# Side-chain changes in a minibinder against a phage-related protein

The target was a phage-related protein from Enterobacterales.

Target sequence: MTDNEVYVAIRRQLLKQLAEAGIAIPVVAGFQSTKQGRADNFVMFFPIEEAAHGWQGRNYNIVGRDANHREIQLVEKTLQMQGIGTYQALTANDITATARMIVNSLPFVEALRKQHIGVQRASNLRTPFFINDQGNYEMSPSFDVKITHSRMITPNTAVVNALYSGIYRI

Starting binder sequence: SREFIRMLEGMSAEELALNFPYLRAKSIRNPKSAKLLERQRLALKQLKKVWRQQGGKDRKLKQRIEMFDEMLEQSEKEYAQ

Folding the sequences together gives this model.
């Protein structure tokens, strides 16, 4: 599963469930183009960390004396999510807290599990402050959520199928 | 912009890393603001400086900086459109 496929799946599901919760606002990847240009309110997400869990797994087809082998890597991503702007009577904190409730919810977790994306429990909400142009503090609510997915390649060489290619510790 | 630079210089690496995405989000709301684009440039420059001063070994912070470079590149494109 490619990174873009993972981000699309998360974006679509969060957008759907926010709308079901009465918050019909966009969900955007902060590192991608927005087709509409300006949005006054939205939920923004982006990856902040990626780790390969453990060592790379190998899958050999025991029936095959031919090169029929897959390299599988379990990948963990940490996504930061934050609500921007207001929506009706809801503050940015209300939007962000609702998004956090959604990503922790069974409907969200199950919908992504069916797409082979694991969703772990989100972090506590945080609201760092900074001083704006007018000398006032502004709050920037956000949380982190860890997700898991797999990357797979099919090597094209029988050398990888050799008797000595057993489990390798990293 | 000098007052903003002084504020950035007083921030920790973690404070800078938490503030940059908010600047990106504000530029999404107002992509033609030269001021917001410049503030992203300055904040990311300061974060890279602090990261290097700490030895440049924090891999998690490095990954955040790489993502922020992509965000800034996108802000540059949106400003130019």
């Amino acid at each position: 599963m490619t990174d873009n496929e993972v981000y699309v799946a998360i974006r679509r599901q969060l957008l759907k469930q926010l709308a079901e919760a009465g918050i019909a606002i966009p969900v955007v990847a902060g590192f991608q183009s927005t087709k509409q240009g300006r949005a006054d309110n939205f939920v923004m997400f982006f990856p902040i960390e990626e780790a390969a869990h453990g060592w790379q797994g190998r899958n050999y087809n025991i029936v095959g004396r031919d090169a029929n082998h897959r390299e599988i890597q379990l990948v963990e991503k940490t996504l930061q999510m934050q609500g921007i702007g207001t929506y009706q009577a809801l503050t940015a904190n209300d939007i962000t807290a609702t998004a956090r409730m959604i990503v922790n919810s069974l409907p969200f977790v199950e919908a992504l599990r069916k797409q082979h994306i694991g969703v772990q429990r989100a972090s506590n909400l945080r609201t760092p402050f900074f001083i704006n142009d007018q000398g006032n503090y502004e709050m920037s609510p956000s949380f982190d959520v860890k997700i898991t997915h797999s990357r797979m390649i099919t090597p094209n060489t029988a050398v990888v199928n050799a008797l000595y290619s057993g489990i390798y510790r990293i | 912009s000098r007052e903003f630079i002084r504020m950035l210089e007083g921030m920790s690496a973690e404070e800078l890393a938490l503030n940059f995405p908010y600047l990106r989000a504000k530029s999404i709301r107002n992509p033609k603001s030269a001021k917001l684009l410049e503030r992203q440039r300055l904040a990311l420059k300061q974060l890279k400086k602090v990261w290097r001063q700490q030895g440049g070994k924090d891999r998690k912070l490095k990954q955040r900086i790489e993502m922020f470079d992509e965000m800034l590149e996108q802000s540059e494109k949106e400003y130019a459109q």

All structures and binding effects described here were predicted by computation, and none was measured.

## 1. Ile28Val + Arg39Lys

The binder changes Ile28Val + Arg39Lys were predicted to diminish binding sharply relative to the starting sequence, which remained the working design. In helix 2, the smaller Val28 still rested against target Thr34 and Phe42, and in helix 3, Lys39 preserved the salt bridge to target Asp133. The losses lay elsewhere: binder Lys35 gave up its own bridge to that aspartate, and binder Leu18 left target Pro128. Even conservative changes may therefore have disturbed the wider fit.

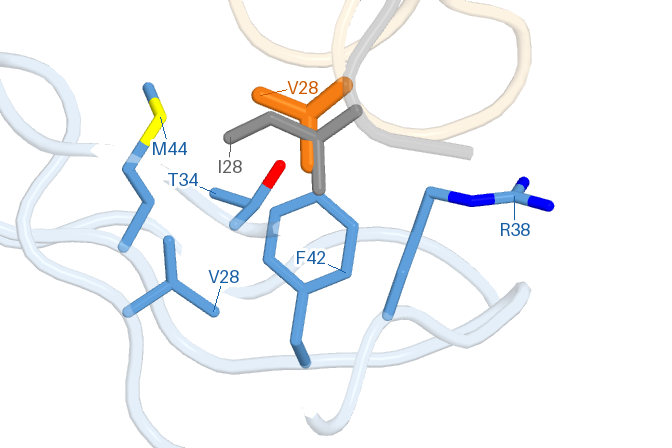
Ile28Val is shown with the old side chain in gray, the new one in orange, and target residues including Thr34 and Phe42 in blue. Here and below, any dashes link polar atoms that lie close in one sampled model; the text follows the consensus of the predictions, so the two can differ.

## 2. Pro21Phe + Arg29Glu

The Pro21Phe + Arg29Glu mutant underperformed badly in silico and could not be placed reliably on the target. Binder Pro21 had lain against target Phe46, while Arg29 had touched target Phe42 and hydrogen-bonded to the backbone of target Asp40. Phenylalanine may have been too bulky, or glutamate may have been repelled by the aspartate.

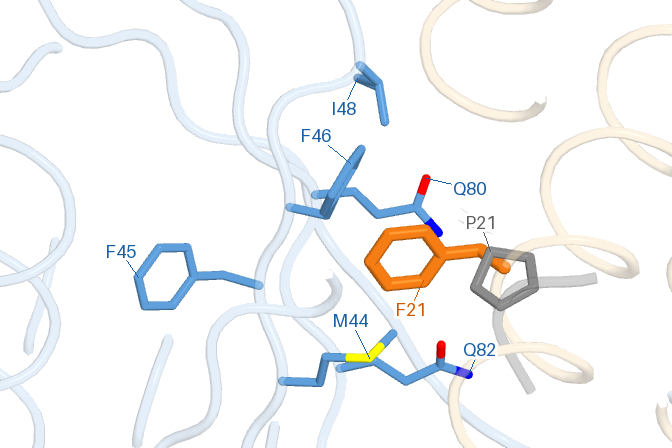
Pro21Phe is shown near target Met44, Phe46 and Ile48.

## 3. Arg24Glu + Phe68Lys

Arg24Glu + Phe68Lys was expected to hurt greatly, and no dependable complex emerged. Binder Arg24 had hydrogen-bonded to the backbone of target Gly30, a donor role that charged glutamate cannot fill. Binder Phe68 had only grazed target Phe46, so any cost of lysine there may have arisen within the binder's own fold.

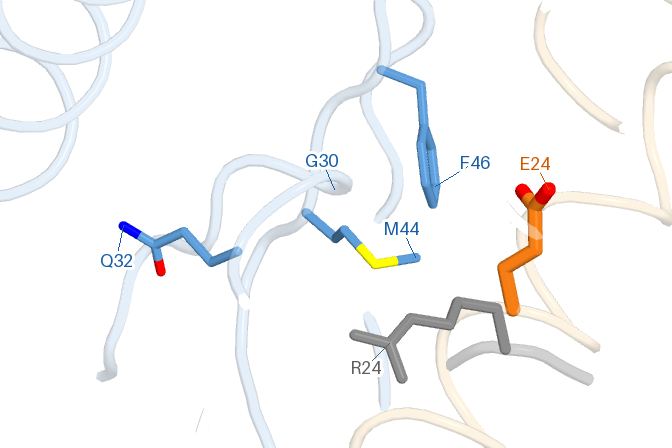
Arg24Glu appears beside target Gly30, Gln32 and Met44.

## 4. Arg64Glu + Met67Pro

Together, Arg64Glu + Met67Pro were predicted to diminish binding severely, leaving the binder's position uncertain. In helix 4, Arg64 had leaned on target Ile48, and Met67 on target Phe31, Phe46 and Pro47. Proline lacks the backbone hydrogen that a helix needs, so it may have distorted this segment as well as removing methionine's hydrophobic surface.

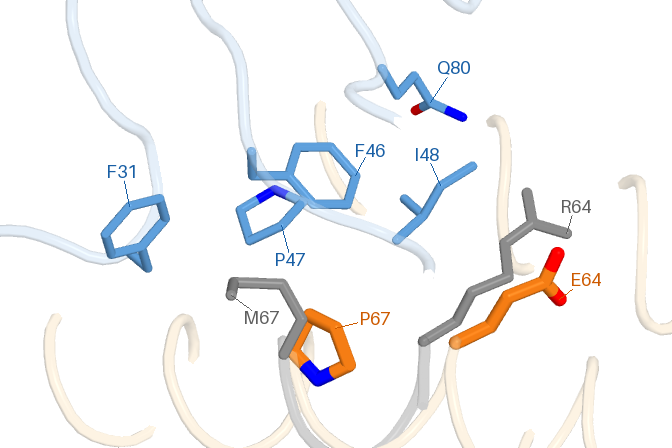
Arg64Glu + Met67Pro is drawn with target Phe31, Phe46, Pro47 and Ile48.

## 5. Pro21Arg + Lys60Ser

In silico, Pro21Arg + Lys60Ser underperformed by a wide margin, with no trustworthy bound arrangement. A long, charged side chain replaced the compact proline beside target Phe46, and serine could not reproduce the salt bridge from binder Lys60 to target Glu49. Both large replacements at position 21 had fared poorly, suggesting limited room, although neither was tested alone.

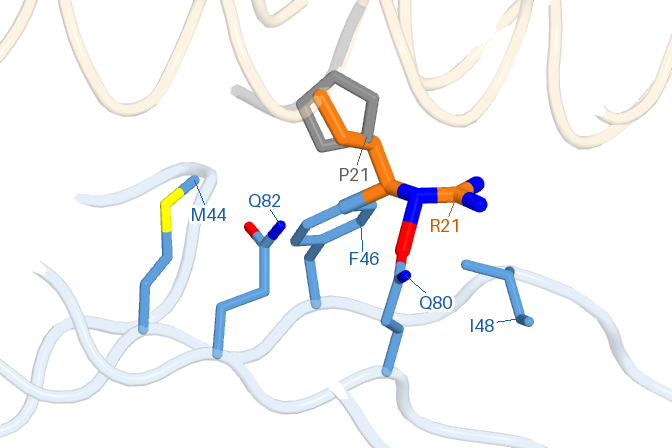
Target Met44, Phe46 and Ile48 are shown around Pro21Arg.

## 6. Lys26Gly + Ile28Arg

Lys26Gly + Ile28Arg was expected to hurt considerably, and its placement was unresolved. Glycine removed the charge that had paired binder Lys26 with target Glu138, and it also tends to loosen helices. Arginine probably suited the surface at target Thr34 and Phe42 less well than the nonpolar isoleucine had.

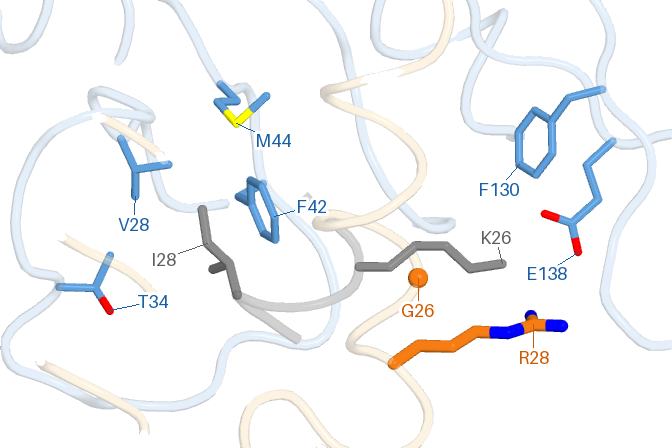
Lys26Gly + Ile28Arg is laid onto the earlier design's pose, near target Thr34, Phe42 and Glu138.

## 7. Pro31Ile + Gln74Ile

Pro31Ile + Gln74Ile greatly underperformed the working design in silico. Pro31, in a binder loop, had rested on target Arg38, whereas Ile31 only brushed target Thr34. In helix 4, Gln74 had lain along target Phe31, Gln32 and Ser33, but Ile74 scarcely reached the phenylalanine. Added hydrophobicity apparently did not make up for a poorer fit.

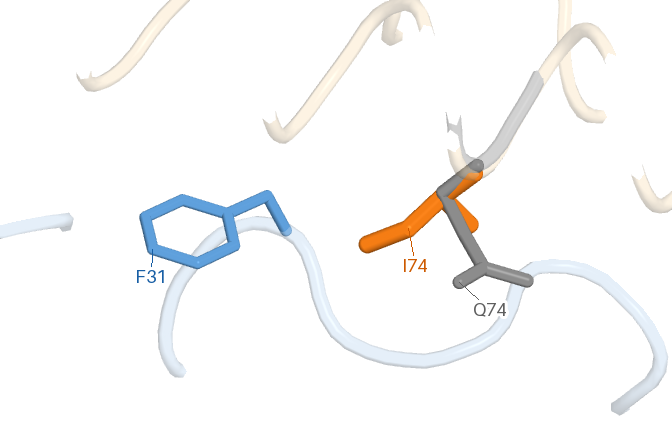
Gln74Ile is shown beside target Phe31, with the old binder laid onto the new pose.

## 8. Gln74Glu + Glu78Asn

The pair Gln74Glu + Glu78Asn was predicted to diminish binding markedly. Binder Glu74 gained a hydrogen bond to target Ser33 but lost glutamine's contact with target Phe31 and Gln32, while binder position 78 stayed peripheral. Despite some new contacts elsewhere, binder Pro31 left target Arg38, and binder Gln63 left target Glu49 and Glu50. Neither change could be blamed individually.

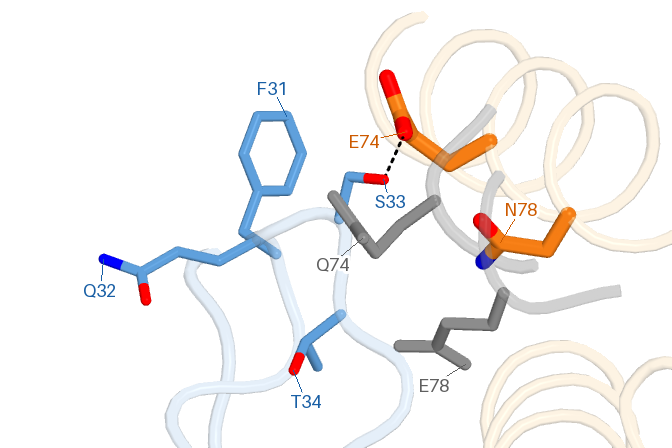
Gln74Glu + Glu78Asn appears with target Phe31, Gln32, Ser33 and Thr34.

## 9. Ile28Val + Arg39Leu

Ile28Val + Arg39Leu was expected to hurt substantially. This time binder Val28 met target Gly37 in place of Thr34 and Phe42. Binder Leu39 touched target Asp133 but could not pair with its charge, and binder Lys35 lost its bridge there too. Leaving that aspartate unpaired, and losing the bond from binder Arg24 to target Gly30, plausibly outweighed the contacts gained elsewhere.

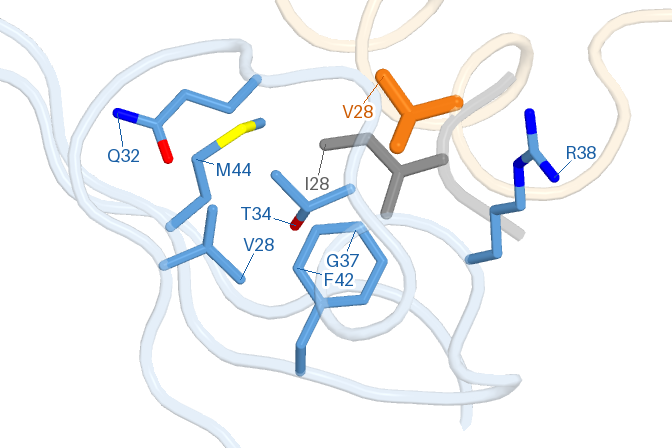
Ile28Val is drawn among target Thr34, Gly37 and Phe42.

## 10. Arg24Lys + Arg64Glu

The Arg24Lys + Arg64Glu mutant underperformed heavily in silico. Binder Lys24 kept the positive charge but lost the hydrogen bond to target Gly30, suggesting that arginine's reach and geometry mattered. Binder Glu64 still lay against target Ile48, although its charge may have interfered with the nearby bridge from binder Lys60 to target Glu49, which disappeared.

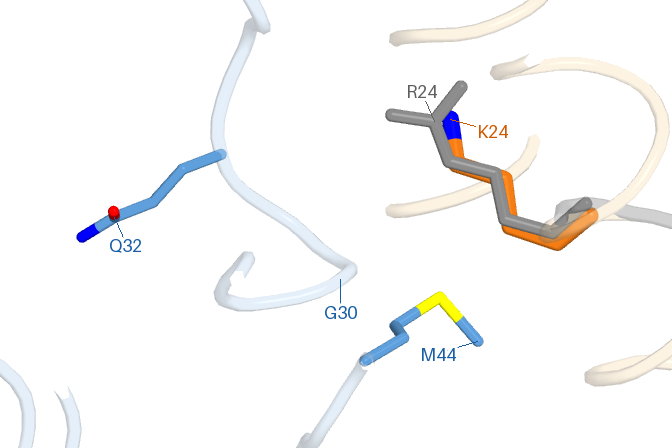
Arg24Lys is shown with target Gly30, Gln32 and Met44.

## 11. Arg24His + Lys60Ala

Arg24His + Lys60Ala was predicted to diminish binding steeply. The shorter histidine made no bond to the backbone of target Gly30, and alanine gave up both the close contact and the salt bridge with target Glu49. Binder Met67 also left target Phe46, and binder Met71 left target Phe31, so the polar contacts may have helped seat helix 4.

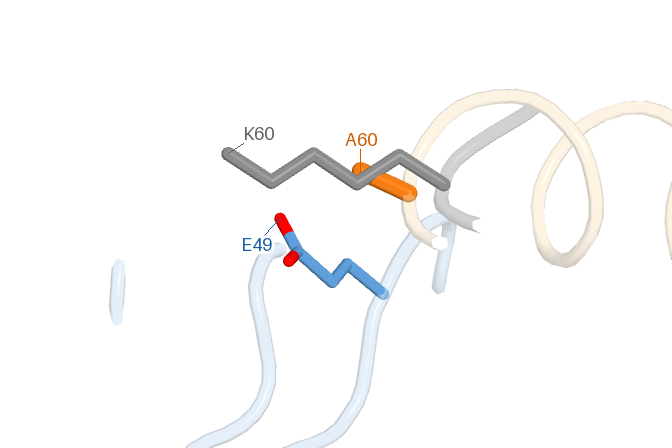
Lys60Ala appears beside target Glu49.

## 12. Met7Ile + Arg29Gln

Met7Ile + Arg29Gln was predicted to boost binding, and this mutant became the working design. In helix 1, Ile7 touched target Ile131 as methionine had. Binder Gln29 kept the hydrogen bond to the backbone of target Asp40, exchanged contact with target Phe42 for Asp40 and Ile84, and bonded through its own backbone to target Arg38.

Binder Ile28 also gained a backbone-to-backbone hydrogen bond with target Ala39, though binder Leu18 left target Arg126. The shorter, neutral glutamine may have let helix 2 settle against the target's Arg38 to Asp40 loop, but its effect was not separated from that of Ile7.

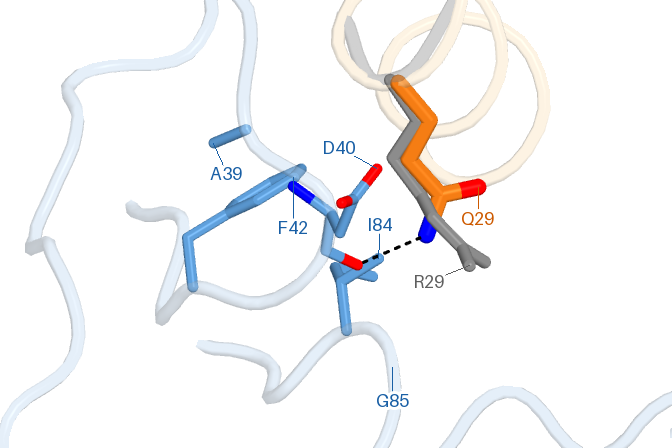
Arg29Gln is shown with target Ala39, Asp40, Phe42 and Ile84.

## 13. Arg24Lys + Gln63Ile

Against the new working design, Arg24Lys + Gln63Ile underperformed severely in silico. Lysine again missed the bond to target Gly30. Isoleucine, having no polar group, lost glutamine's bond to the backbone of target Glu50 and made little contact in return. The cost probably reflected these lost links to the target's main chain.

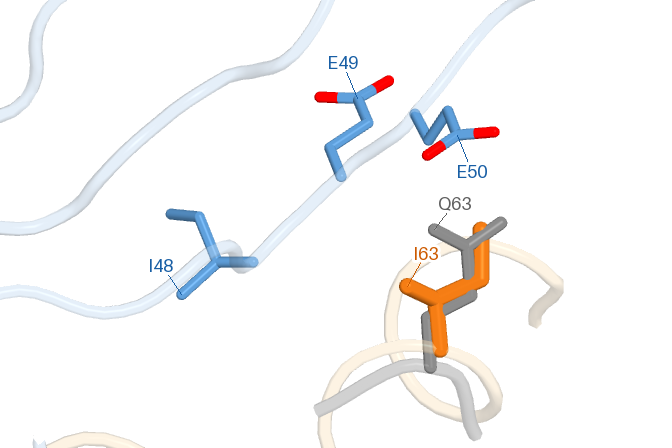
Target Ile48, Glu49 and Glu50 are drawn beside Gln63Ile.

## 14. Gln29Ser + Arg39Lys

Gln29Ser + Arg39Lys was expected to hurt, though less dramatically. Binder Ser29 bonded to the backbone of target Ala39 but lost glutamine's contacts with target Arg38, Asp40 and Ile84, and the backbone bond from binder Ile28 vanished. Binder Lys39 formed a salt bridge with target Asp133, which arginine merely touched in this working design. Serine was perhaps too short to fill the site.

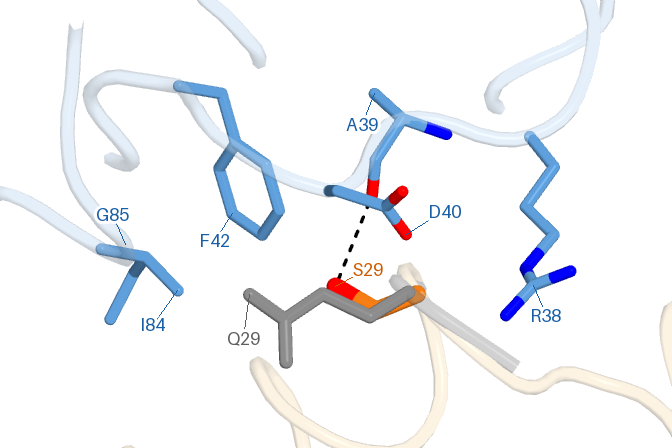
Gln29Ser appears near target Arg38, Ala39, Asp40 and Ile84.

## 15. Glu15Phe + Gln74Glu

Glu15Phe + Gln74Glu outperformed the working design in silico, and both changes were carried forward. In helix 2, Glu15 had made no lasting target contact, whereas Phe15 lay against target Pro128 and Phe130, whose rings suit an aromatic partner. Binder Met11 and Leu18 also met target Phe130, and the leucine regained target Arg126.

Binder Glu74 left target Phe31, stayed against target Gln32 and hydrogen-bonded to target Ser33. Because Gln74Glu had also appeared in the unfavorable mutant 8, the enlarged hydrophobic cluster seemed the likelier source of the gain, although no mutant isolated it.

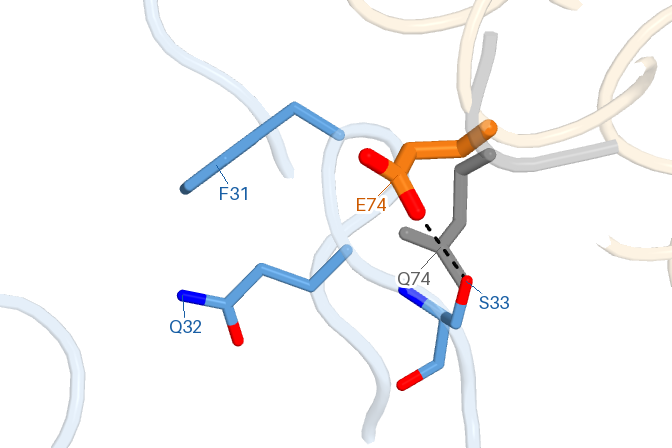
Gln74Glu is shown with target Phe31, Gln32 and Ser33.

## 16. Ala25Lys + Leu36Val

Ala25Lys + Leu36Val was predicted to diminish binding drastically, and no reliable complex was obtained. Binder Ala25 had nestled against target Phe42, Met44 and Ile84, a nonpolar patch unlikely to accommodate a long, charged lysine. Valine, a weaker helix former, may also have disturbed the contact that binder Leu36 had made with target Asp133.

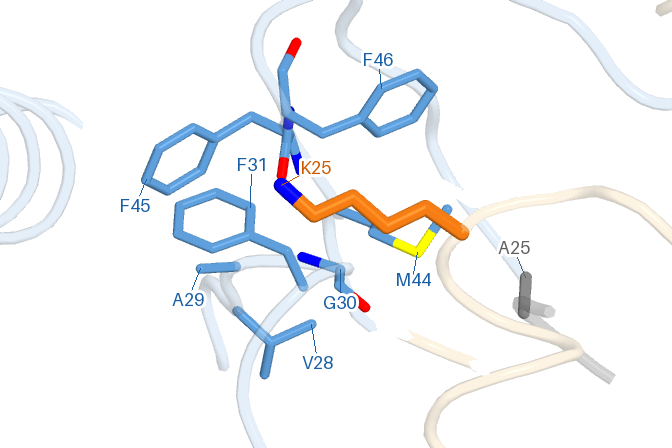
Ala25Lys is laid onto the earlier design's pose, near target Val28, Gly30, Met44 and Phe46.

## 17. Leu18Gln + Met67Leu

The changes Leu18Gln + Met67Leu were expected to hurt badly. Binder Leu18 had spanned target Arg126, Pro128 and Phe130, but the polar glutamine found no stable partner, probably weakening the hydrophobic cluster. Binder Leu67 retained methionine's contacts with target Phe31, Phe46 and Pro47, although nearby binder Gln63 lost its bond to target Glu50.

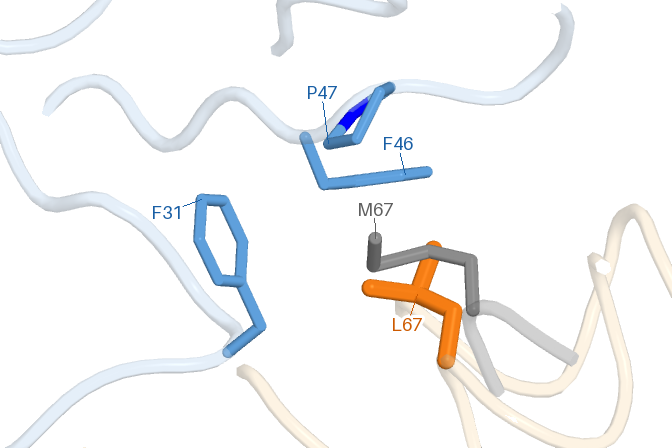
Met67Leu is drawn with target Phe31, Phe46 and Pro47.

## 18. Arg39Lys + Met67Leu

In silico, Arg39Lys + Met67Leu strongly underperformed. Binder Lys39 kept the salt bridge to target Asp133, and binder Leu67 held target Phe31 and Phe46 but lost Pro47. Farther away, binder Leu18 left target Pro128 and Phe130, and binder Gln29 no longer rested on target Asp40. The local contacts did not readily explain so large a drop.

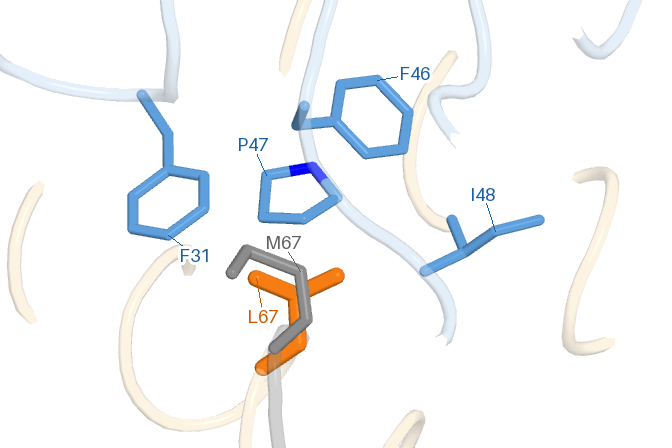
Met67Leu appears beside target Phe31, Phe46, Pro47 and Ile48.

## The final design and what the target favored

The best design was mutant 15, which carried Met7Ile + Glu15Phe + Arg29Gln + Gln74Glu and far outperformed the starting binder in silico, with a confidently predicted interface.

Final binder sequence: SREFIRILEGMSAEFLALNFPYLRAKSIQNPKSAKLLERQRLALKQLKKVWRQQGGKDRKLKQRIEMFDEMLEESEKEYAQ

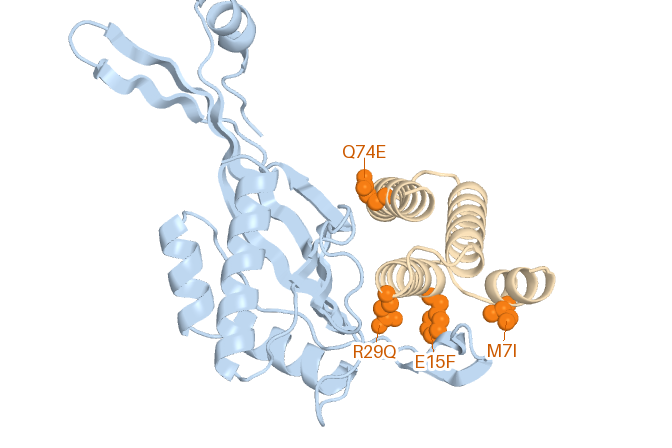
The final complex is shown with the target in pale blue, the binder in pale orange and the changed side chains as orange spheres.

Because changes came in pairs, the preferences of single positions remained inferences. The predictions favored nonpolar cover for the target's rings: binder Met11, Phe15, Leu18 and Tyr22 around target Phe130, and binder Met67 and Met71 on target Phe31 and Phe46. They also favored compact binder residues, Pro21 and Ala25, against the target's strands, with binder Ile28 on target Phe42.

Among polar groups, the favored binder had Arg24, Gln29 and Gln63 bonding to the target backbone, and Glu74 bonding to target Ser33. Its positive Lys26, Arg39 and Lys60 faced target Glu138, Asp133 and Glu49, respectively.

The predictions argued against bulky residues at binder positions 21 and 25, a polar residue at 18, an acid at 29, replacing Arg24, and adding proline or glycine to the contacting helices. Even the mild-looking Ile28Val, Arg39Lys and Met67Leu appeared only in mutants expected to bind less well.